Sequence changes in a minibinder against a HIT family protein

The target belongs to the HIT family, a group of nucleotide-binding proteins named for their histidine triad motif.

Target sequence: MNNILFTCGYLDIKTIRHWEGDIMIKQNCLFCNVANGSMDSSTIFENSEFKVVLDPYPAAKGHTLIIPKEHIENIYELDTESASRLFALATHIAKVLKNMYNCDGLNILQNNGKAAGQTVFHFHMHLIPRYDNDDVNIKWETIKIEKDELDSIAREISRKL

The site spans an N-terminal stretch of the target, including I13, I16, R17, M24 and N28, a loop carrying D55 and Y57, and a region running from K114 through T119 to the strand residue H126. The binder has 77 residues, arranged as a short leading loop and two helices.

Starting binder sequence: GGKRDPSDVLMALDYLPYQLRINRSILRQMQRMLREEAGEMSEEDVALVERVIREVQRIIREIEERYEALKRDLASR

Predicted starting complex, target first:
């Protein structure tokens, strides 16, 4: 509970003089506080870059979160080297989950932005064990796109790479 | 916007009241400092504390709005 001093009336001008906007953001972010230990968690693994915890409101037994320790809001802020190490960690965690639970499948899910369902604006990757006939609902409706339009879209995106 | 992750919503609903309490305590402490100590503070320090107060007030409003929005989202399920 690293923030308890602020709730006990010990704030002084020296502390305020050294405050930065980043410190205030980190103190108000759920996953920053999970990552730095200020909030309790069911921790599976931790290194200098990432913390791996069980989701306290799981979709399935073994539902796991991988959380960067740096306050990175979404995939657009995640640098390539960190992304590579993150996914390598994800493959290791996924193999452990599969061996422990003998799950029939696994979803890796990472949401970016409110429209995609992101609710906590600190990057986190879900690993969700799946079982035949489970109650986890990850579905979408399809739309119609003609082949010519699909090819045109592909060319447009390709040009911007 | 769109559909939210159920676990994210529940974690946020647990966490946001705690964050409100912290930020409200910080705000009260800074307001007390201005009331009781401003005469012994430099003009620069008074201006700093006033700026941080405005930022904390903004953060509190955002947390309050988000908490109510998430409660509505959960109730609509």
């Amino acid at each position: 509970m690293n923030n308890i001093l602020f709730t006990c009336g010990y704030l002084d001008i020296k502390t305020i003089r050294h405050w930065e906007g980043d410190i205030m953001i980190k103190q108000n972010c759920l996953f920053c506080n999970v990552a730095n230990g200020s909030m309790d968690s069911s921790t599976i693994f931790e290194n200098s870059e990432f913390k791996v915890v069980l989701d306290p409101y799981p979709a399935a037994k073994g539902h796991t979160l991988i959380i960067p320790k740096e306050h990175i809001e979404n995939i657009y802020e995640l640098d390539t080297e960190s992304a590579s190490r993150l996914f390598a960690l994800a493959t290791h965690i996924a193999k452990v989950l599969k061996n422990m639970y003998n799950c029939d499948g696994l979803n890796i899910l990472q949401n970016n932005g409110k429209a995609a369902g992101q609710t906590v604006f600190h990057f986190h990757m879900h690993l969700i064990p799946r079982y035949d006939n489970d109650d986890v609902n990850i579905k979408w409706e399809t739309i119609k796109i003609e082949k010519d339009e699909l090819d045109s879209i592909a060319r447009e995106i390709s040009r911007k790479l | 916007g769109g559909k939210r992750d159920p676990s994210d919503v529940l974690m946020a609903l647990d966490y946001l009241p705690y964050q409100l309490r912290i930020n409200r305590s910080i705000l009260r402490q800074m307001q007390r400092m201005l009331r009781e100590e401003a005469g012994e503070m430099s003009e620069e320090d008074v201006a700093l504390v006033e700026r941080v107060i405005r930022e904390v007030q903004r953060i509190i409003r955002e947390i309050e709005e988000r908490y109510e929005a998430l409660k509505r989202d959960l109730a609509s399920r």

All structures are computed, and effects on binding are judged from a model's rating of the interface, with nothing measured. Each mutant is made from the best binder so far, the working design, and compared with it. Changes always refer to binder residues.

Q: How does R4Y/D8E/L10V compare with the start?

A: It is predicted to bind worse. In the start, binder R4 lies against target T119, D8 hydrogen-bonds to target H124, and L10 rests on target Y57. The mutant cannot be placed reliably, so its contacts are unknown. A longer acid at position 8 may fit poorly, but any of the changes could contribute.

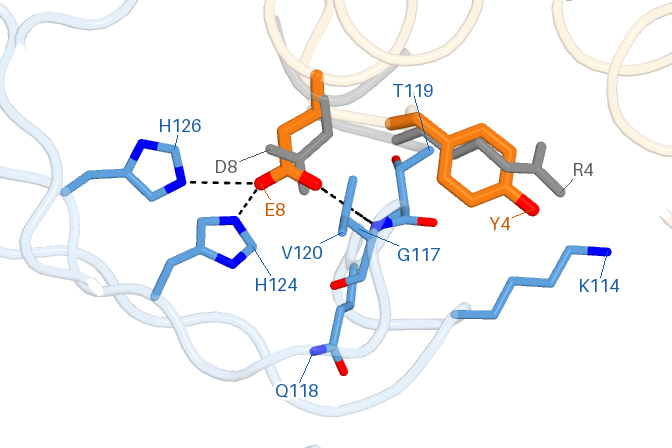
D8E and R4Y near target K114, T119 and H124, with old side chains gray, new ones orange and target residues blue. The close-ups each come from a single predicted structure, whose polar contacts are dashed; the description keeps to bonds found in a majority of the models.

Q: What does I59F/R66Y do in helix 2?

A: Predicted binding is about the same, and the start remains the working design. Binder F59 leans on target M24, which isoleucine only grazed. Binder Y66 keeps the hydrogen bond to the backbone of target T119 and also packs against that residue. The added contact brings no evident benefit.

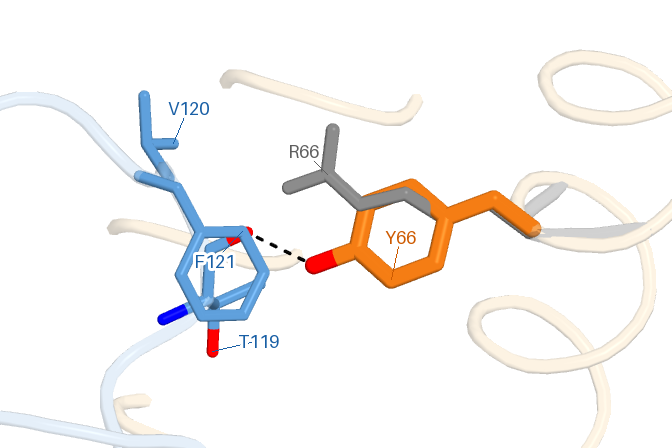
R66Y beside target T119, V120 and F121.

Q: What happens when D5N/D8Q turns two acids into amides?

A: The mutant scores below the start. Binder D5, in the leading loop, originally hydrogen-bonds to target H126, as D8 does to target H124. No dependable structure emerges for the mutant, though one plausible reading is that these histidines prefer carboxylate partners.

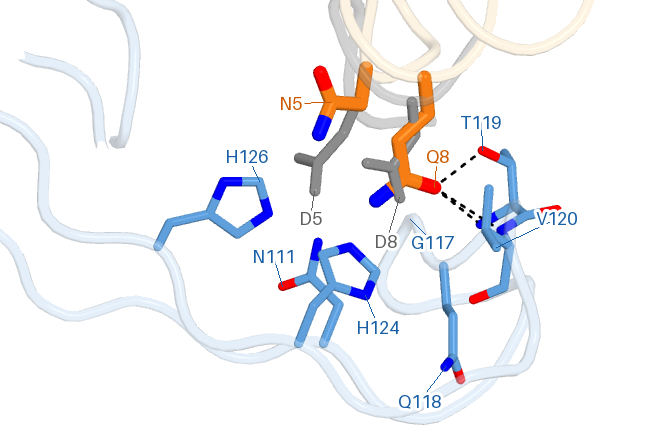
D5N and D8Q near target G117, H124 and H126.

Q: How does S7F/D8Q fare at the beginning of helix 1?

A: Predicted affinity is lower. Binder S7 normally hydrogen-bonds to target D55 and sits against target Y57. Phenylalanine is much larger and lacks the hydroxyl, but the mutant's placement is uncertain, and D8Q could also account for the loss.

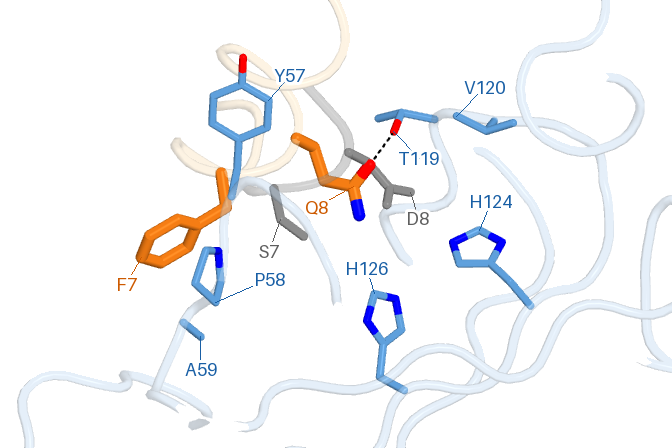
S7F and D8Q with target Y57, T119 and H124.

Q: What is the effect of Q19M/A69E?

A: The modelled interface improves, and this becomes the working design. In helix 1, M19 gives up glutamine's hydrogen bond to the backbone of target Q27 but stays against target N28. In helix 2, E69 forms a salt bridge with target K114, where alanine had no lasting partner. That charge pair is a likely contributor, although neither change is tested alone.

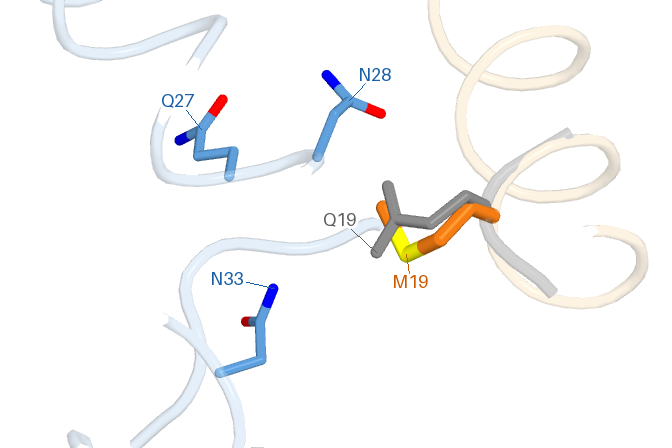
Q19M beside target Q27, N28 and N33.

Q: Where does D45I/R66I rank?

A: It scores below the working design. Binder I45 still touches target I13 but cannot keep the salt bridge to target R17, which pairs with binder E44 instead. Binder I66 loses the hydrogen bond to the backbone of target T119. Some packing on target D12, I16 and E20 also disappears, so several losses may add up.

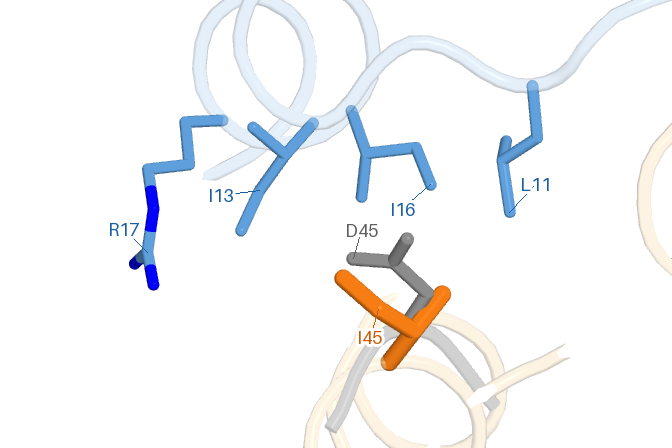
D45I near target I13, I16 and R17.

Q: What follows from R4F/Y15F?

A: This mutant is predicted to bind better, and both changes are kept. Binder F4 makes little contact, but the change removes a positive charge near target K114. Binder F15 loses tyrosine's hydrogen bond to target N33 while packing across target N28, C29, L30, N33 and M39. Reduced repulsion or a better-seated ring could explain the gain, though binder K3 now sits near that same lysine.

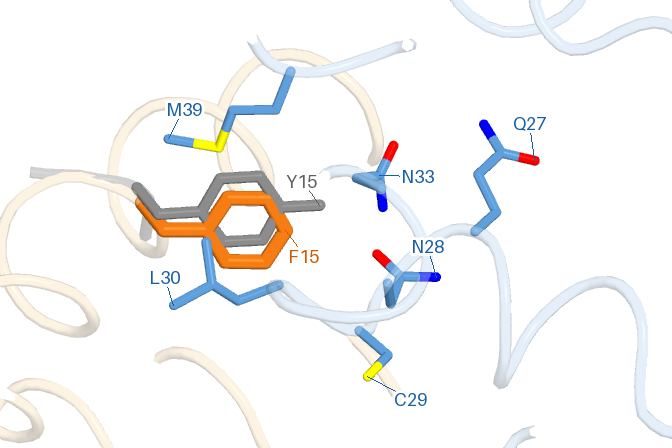
Y15F among target N28, C29, L30, N33 and M39.

Q: Does swapping neighbours with L48V/V49L matter?

A: The modelled interface holds level, and the swap is not kept. Binder V48 retains target R17 but loses I16 and E20, while position 49 stays at the fringe. New contacts elsewhere, including binder M41 with target I13 and binder E44 with target R17, may compensate.

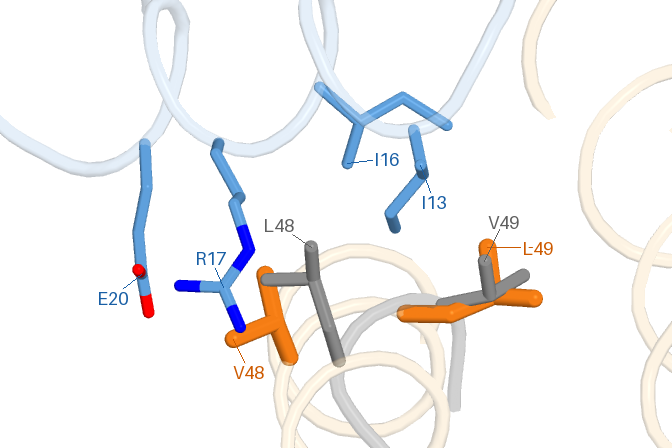
L48V and V49L facing target I13, I16, R17 and E20.

Q: How does S7W/N23M turn out?

A: It is a far poorer predicted binder, with no trustworthy bound arrangement. Both changes remove hydrogen-bonding groups from helix 1: binder S7 pairs with target D55, and binder N23 with target N28. Tryptophan may also be too bulky for the space serine occupies.

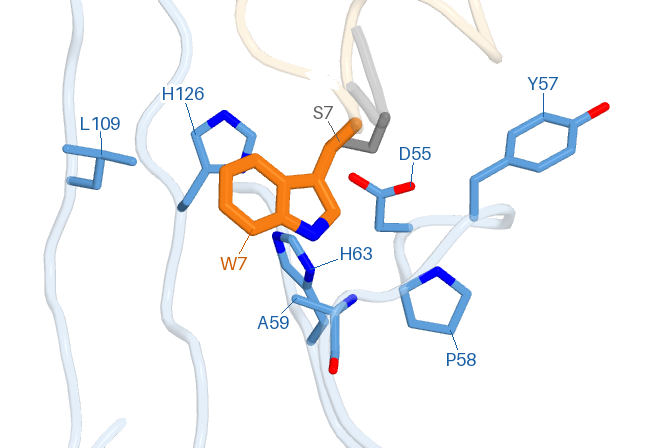
S7W near target D55, Y57 and H63.

Q: What do the polar changes V9N/L70T do?

A: The modelled interface deteriorates. Binder N9 gains a hydrogen bond to target T119, which valine scarcely reached. However, T70 loses leucine's contact with that threonine, and binder D8 stops packing on it too. The new bond may not repay the lost nonpolar cover.

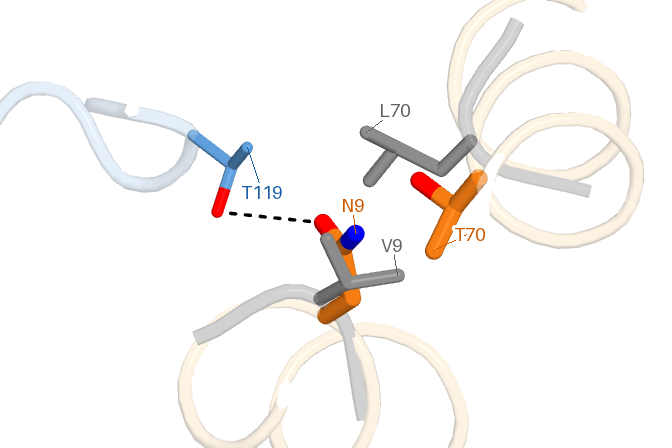
V9N and L70T around target T119.

Q: What is the outcome of N23L/L48R?

A: Predicted affinity is much lower. Binder R48 keeps contact with target I16 and R17 and adds a salt bridge to target E20, but L23 loses the hydrogen bond to target N28. Together with S7W/N23M, this suggests that asparagine 23 matters, although neither mutant isolates it.

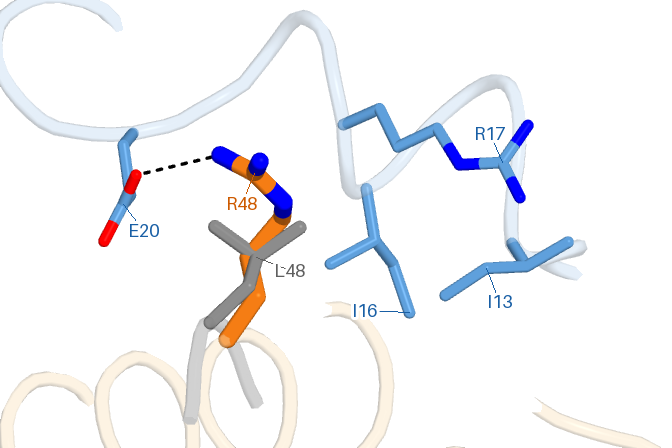
L48R beside target I16, R17 and E20.

Q: How does F4W/F15P/R51Q compare?

A: It scores far below the working design, and the model cannot settle on a placement. Proline removes the ring lying over target L30 and M39 and probably distorts helix 1. Glutamine at binder position 51 cannot retain the salt bridge to target E20. The contribution of the larger ring at position 4 is unclear.

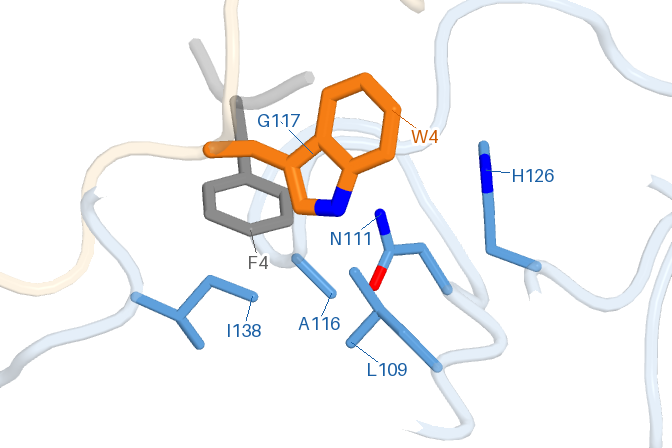
F4W near target L109, G117 and H126.

Q: What comes of D8N/I59E?

A: The mutant is predicted to bind worse. Binder N8 still hydrogen-bonds to target H124 and avoids the like charge of target D55, while E59 keeps target M24 and adds a hydrogen bond to target N28. These contacts do not explain the decline. Weaker pairing by a neutral amide, or the lost salt bridge between binder R51 and target E20, might.

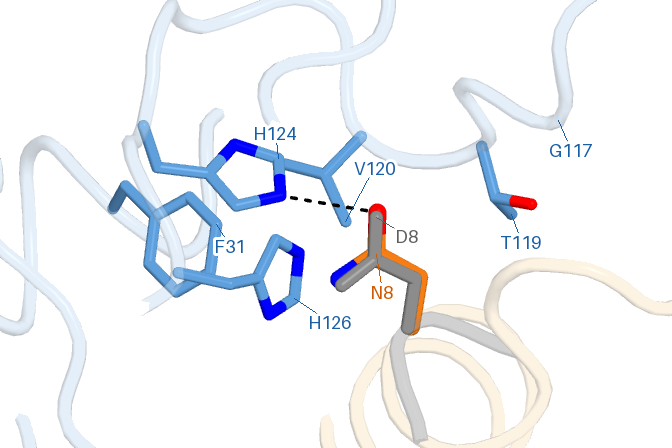
D8N with target T119, V120 and H124.

Q: How does the interface respond to D45L/L70F?

A: Predicted affinity is essentially unchanged, so the working design stays. Binder L45 holds target I13 without the salt bridge to target R17, and F70 takes over leucine's contact with target T119. The salt bridge therefore seems dispensable, at least in this combination.

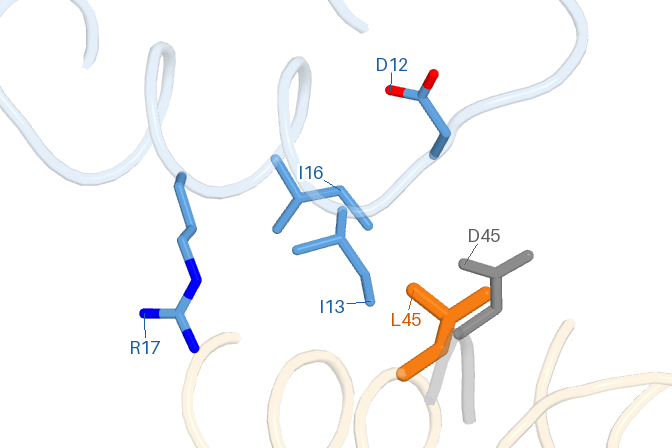
D45L beside target I13 and R17.

Q: What does F15W/I26Y/R66P produce?

A: It produces a poorer predicted binder. Binder W15 keeps the old ring's partners and hydrogen-bonds to the backbone of target N28, while Y26 reaches target L11 as well as W19. Binder P66 loses target T119 and F121. Strain from proline within helix 2 may outweigh the gains, though the larger rings could carry costs too.

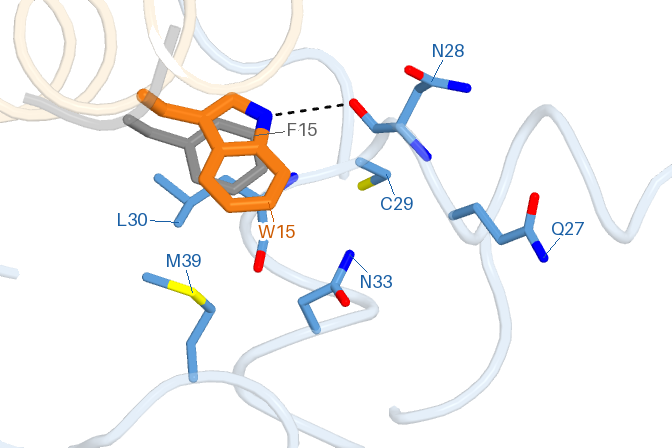
F15W among target N28, L30, N33 and M39.

Q: Where does K3W/M19Y/E69Q stand?

A: It scores below the working design. Binder W3 leaves target K114 for L109, A116, G117 and I138, and Y19 adds a hydrogen bond to target N33. Against that, Q69 loses the salt bridge to target K114, and binder S7 trades its bond with target D55 for one to the backbone of Y57. The lost polar pairs may be worth more than the added packing.

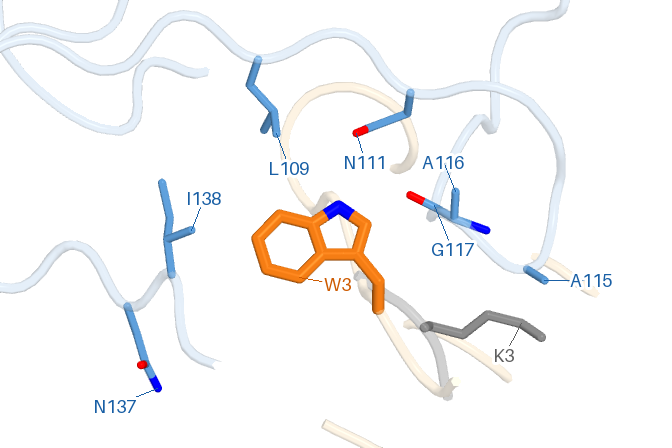
K3W near target L109, A116, G117 and I138, with the old binder laid onto the new pose.

Q: What results from A38G/R66M?

A: The mutant scores about level and is not carried forward. Binder position 38 has no persistent target contact either way. M66 only brushes target T119 and F121, giving up arginine's hydrogen bond. That bond alone is thus unlikely to explain the declines of the mutants containing R66I and R66P.

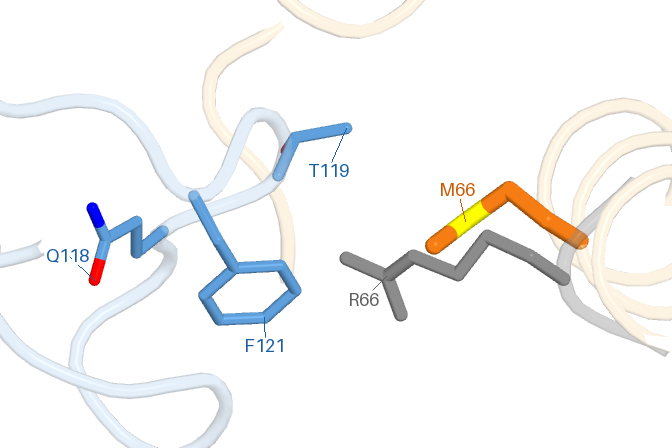
R66M near target Q118, T119 and F121.

Q: How does E55L/I63H fare in helix 2?

A: Predicted affinity is higher, and the mutant becomes the working design. Binder L55 settles against target M24, where glutamate had no stable contact, and H63 packs against target N28, which isoleucine hardly reached. Leucine suits a nonpolar methionine and histidine a polar amide, so either or both may help.

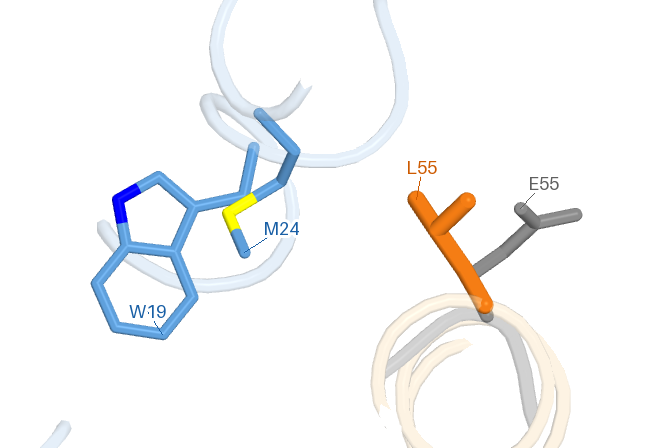
E55L beside target W19 and M24.

Q: What is the effect of A12M/Y18K/V52Y?

A: The modelled interface improves, and all three changes are kept. Binder M12 reaches target L30 and V120, where alanine offered little. Y52 retains target I16 and exchanges E20 for W19 and M24. Position 18 has no steady target partner before or after. Fuller coverage of nonpolar surface is a reasonable explanation, though the credit cannot be divided.

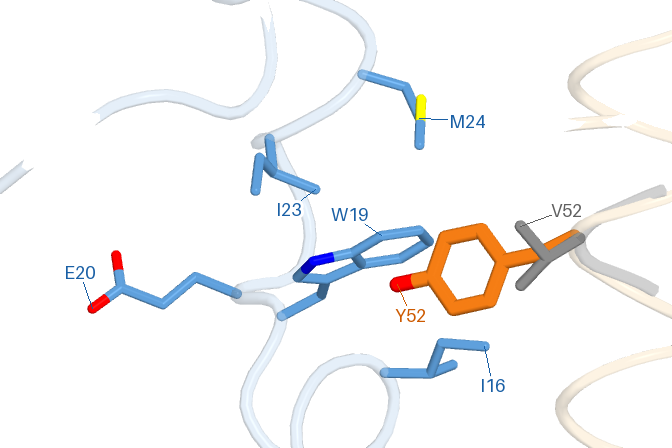
V52Y among target I16, W19, E20 and M24.

This last mutant is the best design overall and is predicted to bind far better than the start, with a confidently modelled interface. It carries R4F/A12M/Y15F/Y18K/Q19M/V52Y/E55L/I63H/A69E.

Final binder sequence: GGKFDPSDVLMMLDFLPKMLRINRSILRQMQRMLREEAGEMSEEDVALVERYIRLVQRIIREHEERYEELKRDLASR

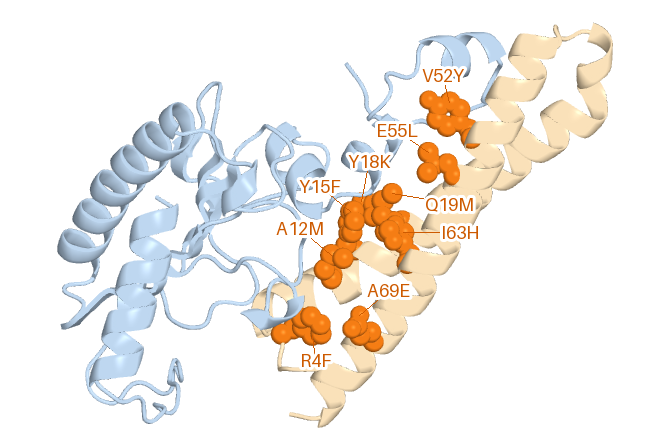
The whole final complex, with the target pale blue, the binder pale orange and side chains that differ from the start as orange spheres.

The predictions favor a binder that combines small polar anchors with broad nonpolar packing, though every lesson here comes from changes made in groups. The anchors are binder D5 and D8 at target H126 and H124, binder S7 at target D55, and binder N23 at target N28. For packing, the favored residues are binder M12 and F15 around target L30, binder M19 and H63 at target N28, and binder Y52 and L55 over the patch formed by target I16, W19 and M24. Binder L10 and M11 cover target Y57, and leucine or phenylalanine at position 70 suits target T119. Near target K114, the predictions favor an acid at position 69 and uncharged phenylalanine at position 4.

Binder positions 45, 48 and 66 tolerate some substitutions. The changes to avoid, on these predictions, are replacing D8, putting a bulky ring at position 7, making position 23 nonpolar and placing proline inside either helix.